User: What does the starting design look like, and how does it sit on its target?

Target, a DUF4279 domain-containing protein from Bacteroidota: MKYQNLYIDFEPSWETYNKVTEIIGRIPQKHEKSEFDETNEPSTWWLQLLEDEENDIYVDFINVFMDLLEPKFDKLKNIGIEKENILIWLVYEYEQQCALGFNPKELERLGKNGIALNIDCHERRK

Starting nanobody: QVQLVESGGGLVQPGRSLRLSCAASGYSIEYYIMAWYRQAPGKQRELVASITWRSNAVYADSVKGRFTISRDNGKNTVYLQMNSLKPEDTAVYYCNVINSDYWGQGTQVTVSS

The predicted pose of the binder on its target:
Amino acid sequence: MKYQNLYIDFEPSWETYNKVTEIIGRIPQKHEKSEFDETNEPSTWWLQLLEDEENDIYVDFINVFMDLLEPKFDKLKNIGIEKENILIWLVYEYEQQCALGFNPKELERLGKNGIALNIDCHERRK
Amino acid sequence: QVQLVESGGGLVQPGRSLRLSCAASGYSIEYYIMAWYRQAPGKQRELVASITWRSNAVYADSVKGRFTISRDNGKNTVYLQMNSLKPEDTAVYYCNVINSDYWGQGTQVTVSS
């Protein structure tokens, strides 16, 4: 199972959270109540793209997220969100082998913008 | 192998302070959201504080103003400074990497006269 997540962090603020939603133009993943009290101000905004288990690796999620972000970097900066506040996260729950490959161009695209990629690769069995 | 090791718990009187440490090994915490949870006997585990990779921190209302989460990426360690401790802070405290199954074994904090 693969989860492709975009995270944006900021000083805790519902105002900033709502502005990020407006700028990005996507409904974020639900703010989990068990993680925070509903009255607490969030410090993260996040979006999940795919739960596609058919393909071993999809480097497309980097391009999908970067296509979404790049036209909006200036607007995000205006509300105090720098590229260092952005994190792309792949969670890969594998059965036999965790095999990953990335196109050099998409890796260059991340590196050119200073955006981190986290990979959490773990075996499904318990 | 990823490990999280909590330390710094103990038995203290109300109003005193403790500092918990969570030493990580087997990976760098640099780009992770780190958290402290606690679980009192007969209660569900609850989030106490979290800290992003840019050190943006969020606190449970019950600890806000008393507890401070911090990180030192150079030491690969997360801290929880607990001031003005109350009996209701008595719990096992756990360090966790948000969105992962990586948990420490916990450290006991007991606040009692």

Expert: The nanobody's CDR2 loop lies around target Asp9, while CDR1 rests on strands carrying target Tyr7, Leu87 and Trp89. Numbering is sequential along each chain, with no antibody scheme. All structures and binding outcomes here are computational estimates, and none has been measured.

User: What does W53N do? Binder Trp53 touches target Tyr7, Asp9 and residues 85 to 87, and hydrogen-bonds to Glu84's backbone.

Expert: It is predicted to weaken binding greatly, and no reliable pose emerges. Asparagine is probably too small to cover that patch.

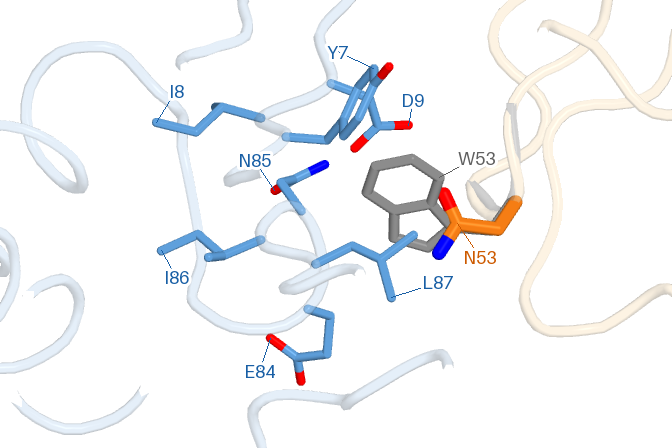
W53N overlaid on the parent pose near target Tyr7, Asp9 and Leu87, with the old side chain gray, the new orange and target residues blue. In every panel, a dashed line is a polar contact in that particular model; a bond that most other predictions lack is treated as absent in the text.

User: And R54S with V58I? Binder Arg54 meets target Asp9 and Glu84, and Val58 meets target Pro12, Phe36 and Ser43.

Expert: The predicted effect is strongly negative, with placement uncertain. Losing a positive charge beside two acids could matter, though either mutation may be responsible.

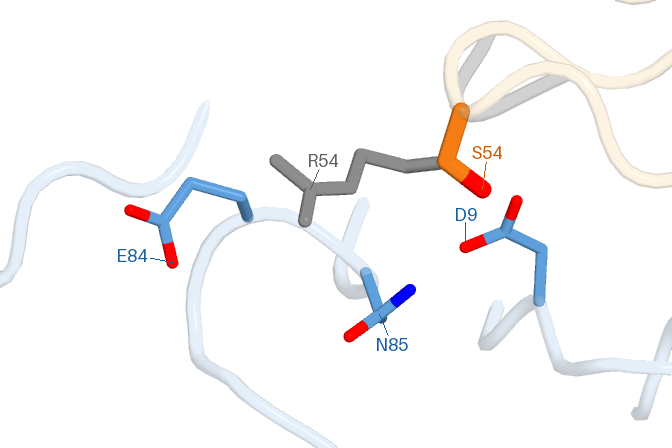
R54S overlaid near target Asp9 and Glu84.

User: What about Y32D and V58F? Binder Tyr32 leans on target Trp89, and Val58 on target Phe36 and its surroundings.

Expert: Together they are expected to hurt. The pose is unresolved, so crowding by phenylalanine is only a guess.

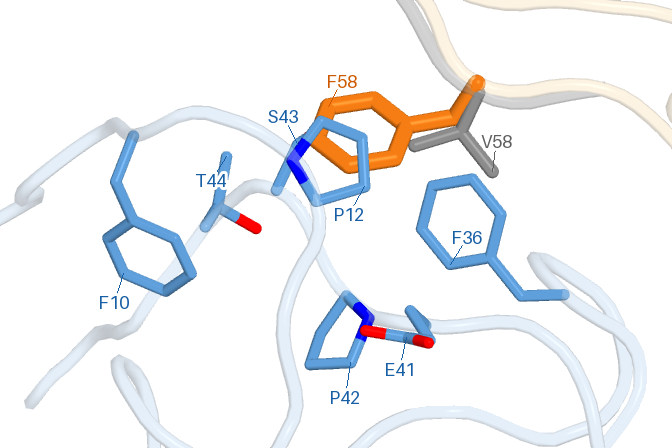
V58F overlaid near target Pro12, Phe36 and Ser43.

User: Binder Asn56 hydrogen-bonds to target Asp9 and Glu11's backbone, and touches Phe10. How does N56T fare?

Expert: This variant is predicted to weaken binding sharply and has no dependable pose. Threonine's shorter reach may not replace the amide's hydrogen bonds.

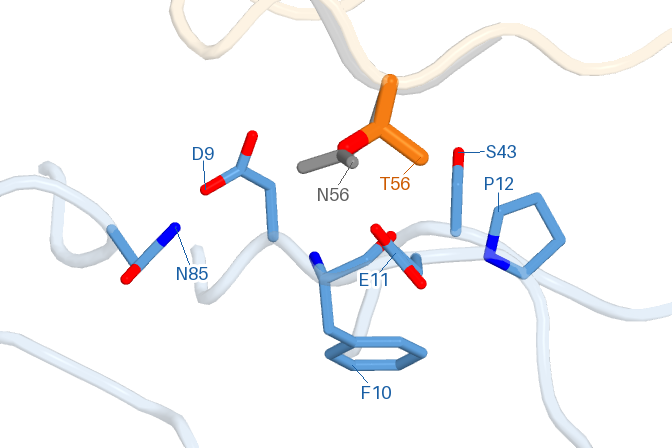
N56T overlaid near target Asp9, Phe10 and Glu11.

User: Suppose N56D changes that hydrogen-bonding residue, while Y32A changes the one against target Trp89?

Expert: The pair is expected to hurt badly, leaving the geometry uncertain. Aspartate cannot donate the amide's bonds and may repel target Asp9, but its share isn't isolated.

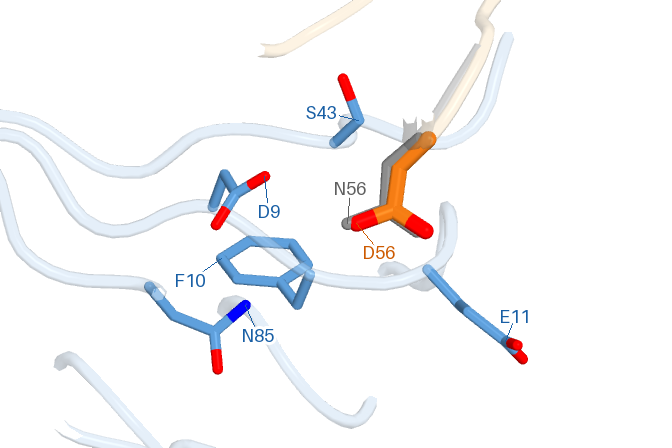
N56D overlaid near target Asp9 and Glu11.

User: How about I33V with Y59L? Binder Ile33 contacts target Tyr7, and Tyr59's backbone bonds to target Asn40.

Expert: The predicted effect is large and negative, with no trustworthy pose. Valine might cover target Tyr7 less well, but the two mutations can't be separated.

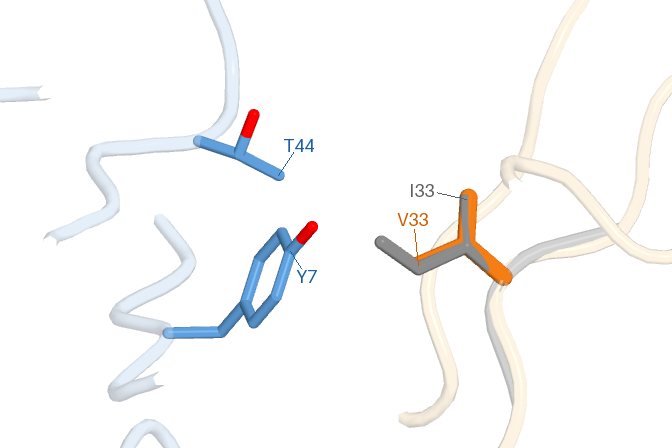
I33V overlaid near target Tyr7 and Thr44.

User: Binder Ser50 touches target Phe36, and Thr52 hydrogen-bonds to target Asp9. What follows from S50F and T52Y?

Expert: Much weaker binding is predicted, and the docking is unclear. Two rings probably need more room than these small residues occupy.

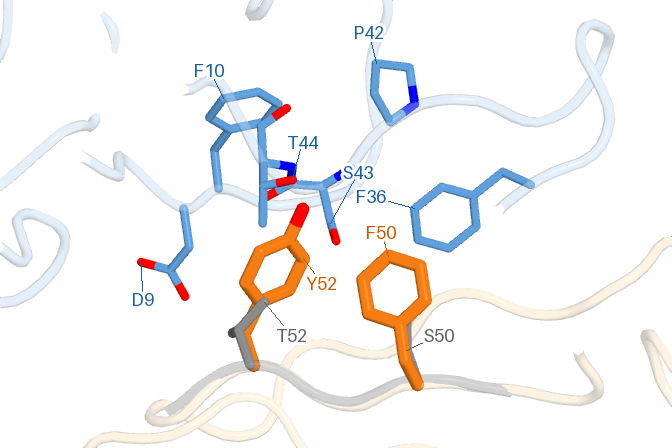
T52Y and S50F overlaid near target Asp9 and Phe36.

User: And W53M with R54H, where the binder meets target Asp9, Glu84 and Leu87?

Expert: They are expected to hurt, and no firm pose results. Methionine lacks the indole's hydrogen-bond donor and histidine is mostly neutral, so either could contribute.

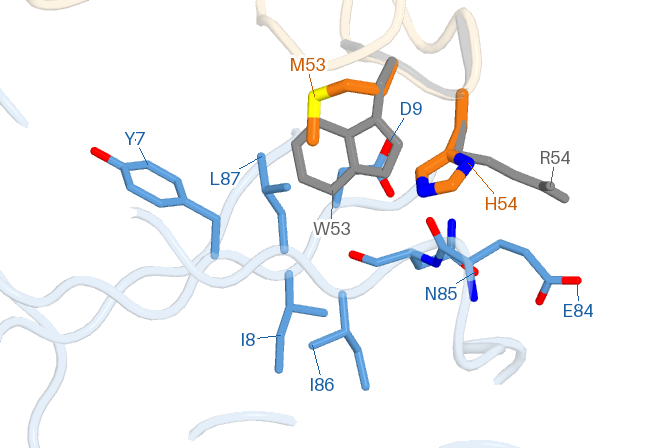
W53M and R54H overlaid near target Asp9, Glu84 and Leu87.

User: Binder Tyr31 rests on target Leu87 and Ala116, and its backbone bonds to target Asn118. What does Y31F do?

Expert: It is predicted to weaken binding. Phe31 touches all three residues but loses the backbone bond. That may explain the result, though it is unclear why removing a hydroxyl would break it.

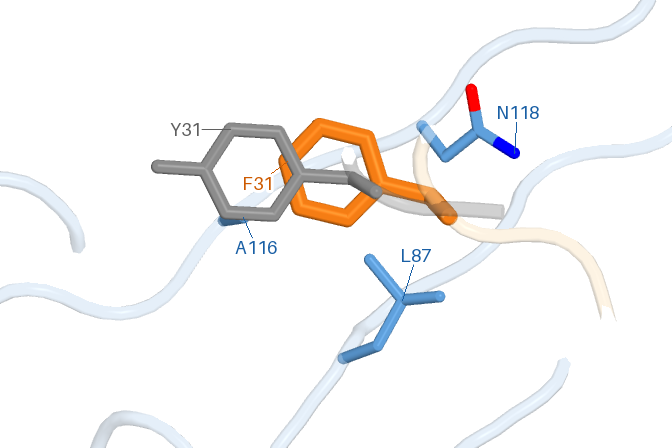
Y31F beside target Leu87, Ala116 and Asn118.

User: What if Y31N and V58N replace the residues against target Leu87 and Phe36?

Expert: The predicted effect is strongly negative, and the pose is doubtful. Polar amides plausibly suit these nonpolar contacts poorly, though neither is tested alone.

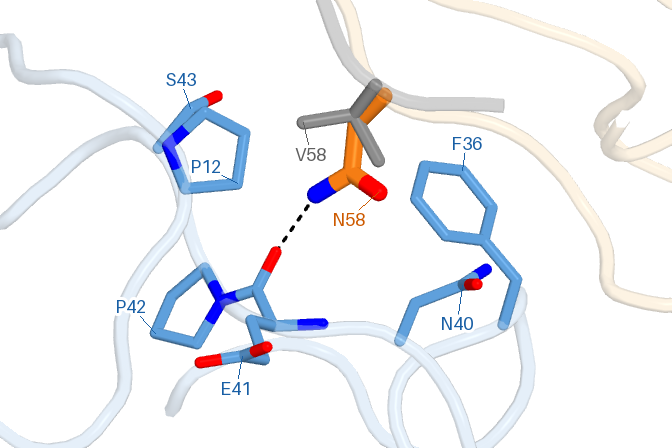
V58N near target Pro12, Phe36 and Ser43.

User: How does R54Y fare, at the arginine beside target Asp9 and Glu84?

Expert: It is expected to hurt greatly, with no settled pose. A neutral, rigid ring probably complements those acids less well than arginine.

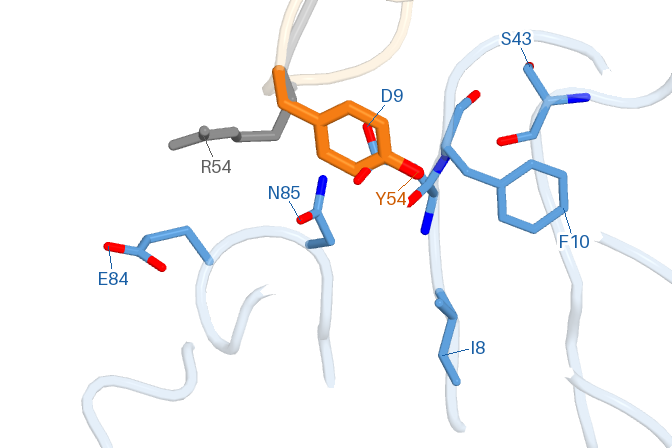
R54Y overlaid near target Asp9 and Glu84.

User: And T52R, at the threonine bonded to target Asp9?

Expert: That is predicted to weaken binding severely, and the placement is unreliable. Despite its complementary charge, arginine is probably too bulky here, as tyrosine may have been.

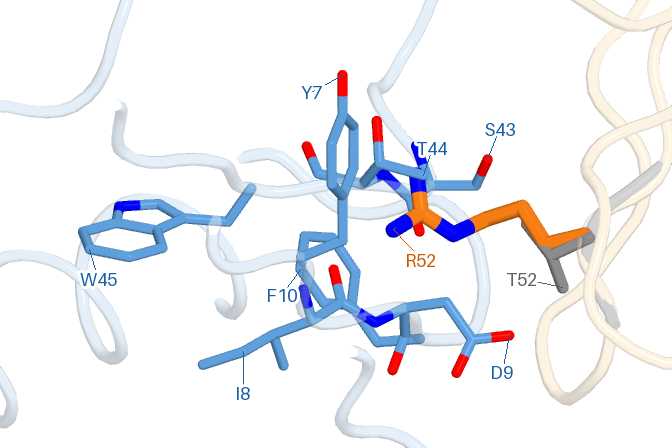
T52R overlaid near target Tyr7, Asp9 and Thr44.

User: What about Y32S, at the tyrosine against target Trp89?

Expert: It is predicted to strengthen binding and becomes the parent sequence. Ser32 only grazes target Trp89 and Asn118, but binder Ile33 now reaches Trp89 and Tyr31 adds contact with Asn118, while Val58 loses target Pro12. A smaller residue may let CDR1 settle closer. The earlier losses with aspartate and alanine here could reflect their partner mutations.

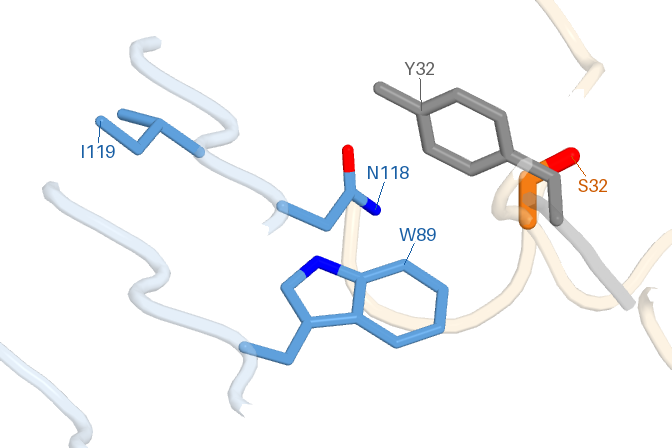
Y32S beside target Trp89 and Asn118.

User: On that parent, what do W53Y and Y59G do? Binder Trp53 spans target Tyr7 to Leu87, and Tyr59's backbone bonds to target Asn40.

Expert: The predicted effect is strongly negative, without a credible pose. Tyrosine may not reproduce the indole's fit, or glycine may loosen the backbone.

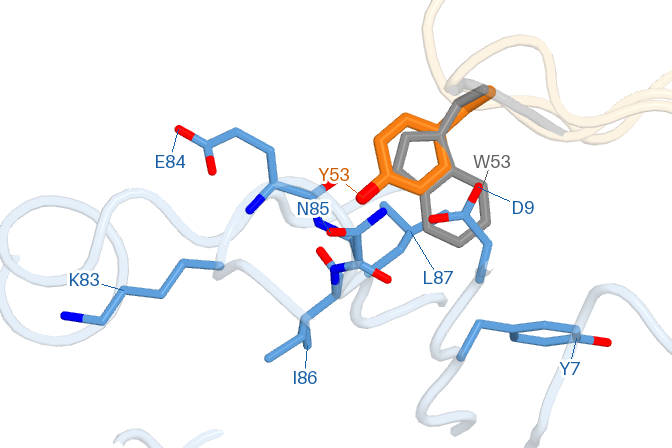
W53Y overlaid near target Tyr7, Glu84 and Leu87.

User: And Y31L with Y102H? Binder Tyr31 contacts target Leu87, Ala116 and Asn118, while Tyr102 brushes target Arg125.

Expert: They are expected to help, and both enter the parent sequence. Leu31 keeps those contacts and the backbone bond that phenylalanine lost. His102 lightly touches target Asp120, binder Ser100 gains a hydrogen bond to it, and Asn99 rests against target Tyr7. CDR3 may be better seated, though neither mutation can take sole credit.

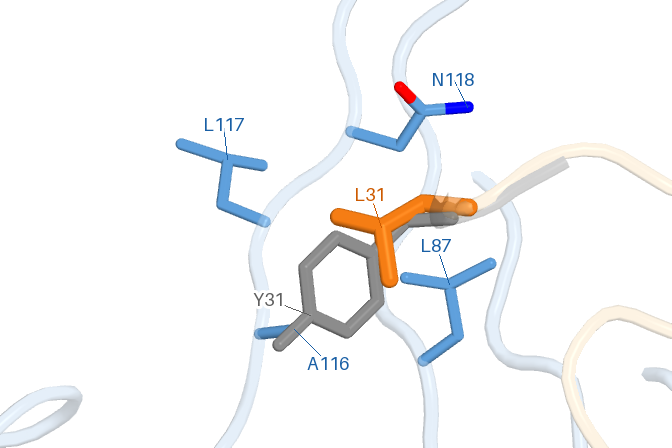
Y31L beside target Leu87, Ala116 and Asn118.

User: What about R54K and V97L? Binder Arg54 lies against target Asp9 and Glu84, and Val97 has no steady target contact.

Expert: This pair is predicted to weaken binding. Lys54 touches target Asp9 and bonds to it through the backbone, but loses Glu84. Leu97 skims target Trp89, and binder Asp61 meets target Asp37. The new CDR3 contacts with target Tyr7 and Asp120 disappear, as does Leu31's packing against target Asn118. Positive charge alone may not suffice at 54, although lysine isn't isolated.

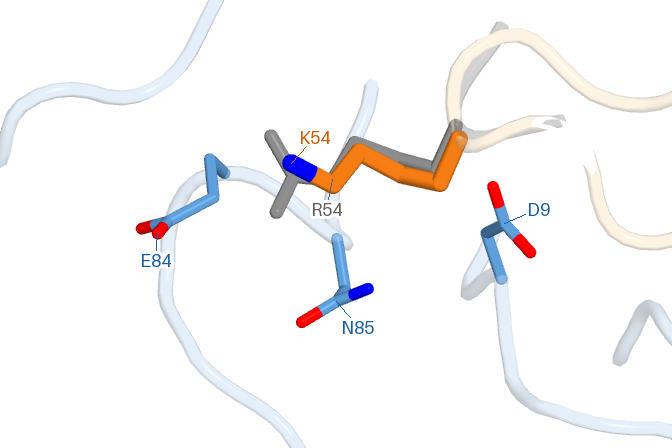
R54K beside target Asp9 and Glu84.

User: Binder Val58 now touches target Phe36 and Ser43. How does V58L fare?

Expert: It is expected to hurt. Leu58 keeps both contacts and adds target Pro12, but binder Asn99 loses its packing against target Tyr7. The extra bulk might shift the nanobody, though the contacts don't settle this.

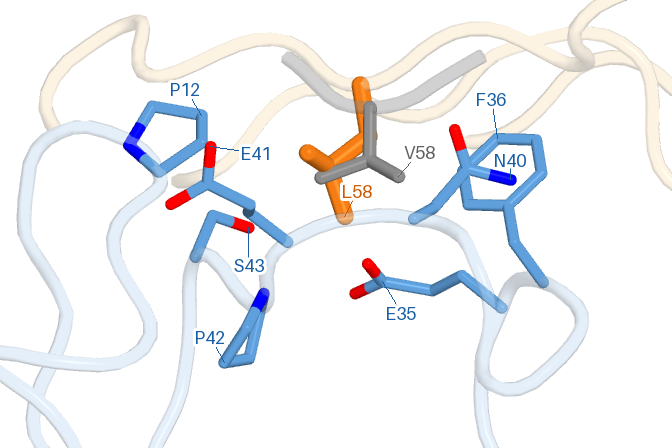
V58L beside target Pro12, Phe36 and Ser43.

User: And V97L with S100A? Binder Val97 makes no steady contact, and Ser100 hydrogen-bonds to target Asp120.

Expert: The predicted effect is positive, and both are kept. Leu97 lies against target Trp89, Ala100 meets target Val91 and Asp120, and binder His102 sits more firmly against Asp120. Added nonpolar contact may outweigh the lost hydrogen bond. V97L also appeared in a losing pair, so its own contribution remains uncertain.

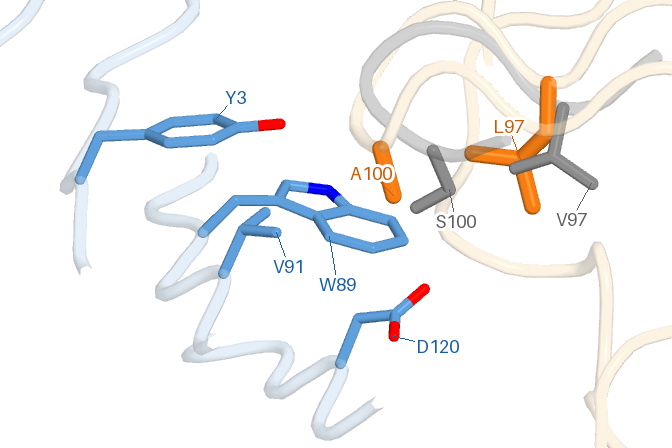
S100A and V97L beside target Trp89, Val91 and Asp120.

User: Which design is best overall?

Expert: That variant, carrying Y31L, Y32S, V97L, S100A and Y102H. It has a confidently modelled interface and is predicted to bind far more strongly than the starting design.

Final sequence: QVQLVESGGGLVQPGRSLRLSCAASGYSIELSIMAWYRQAPGKQRELVASITWRSNAVYADSVKGRFTISRDNGKNTVYLQMNSLKPEDTAVYYCNLINADHWGQGTQVTVSS

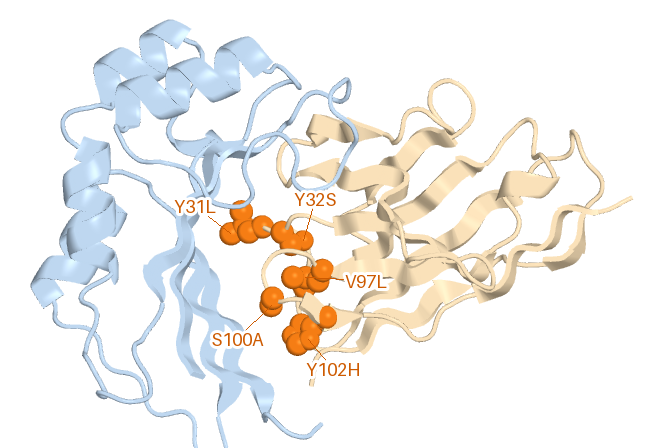
The final complex, with the target pale blue, the binder pale orange and side chains that differ from the start as orange spheres.

User: So what does this target want from a binder?

Expert: The predictions favor preserving CDR2 around target Asp9. Compact Thr52 and the Asn56 amide hydrogen-bond to that acid, Trp53 covers the patch between target Tyr7 and Leu87, Arg54 faces target Asp9 and Glu84, and Val58 fits against target Phe36. Every variant altering these positions fares worse in the predictions, so avoid bulk at 52 or 58, smaller residues at 53, and replacing the arginine or the amide.

Elsewhere they favor modest side chains around target Trp89. Binder Leu31 lies against target Leu87, with its backbone now bonded to Trp89, alongside a small Ser32, while Ile33 covers target Tyr7. In CDR3, nonpolar Leu97 and Ala100 meet target Trp89 and Val91, and His102 hydrogen-bonds to target Asp120. Of the retained mutations, only Y32S is supported on its own, and the others are favored as pairs.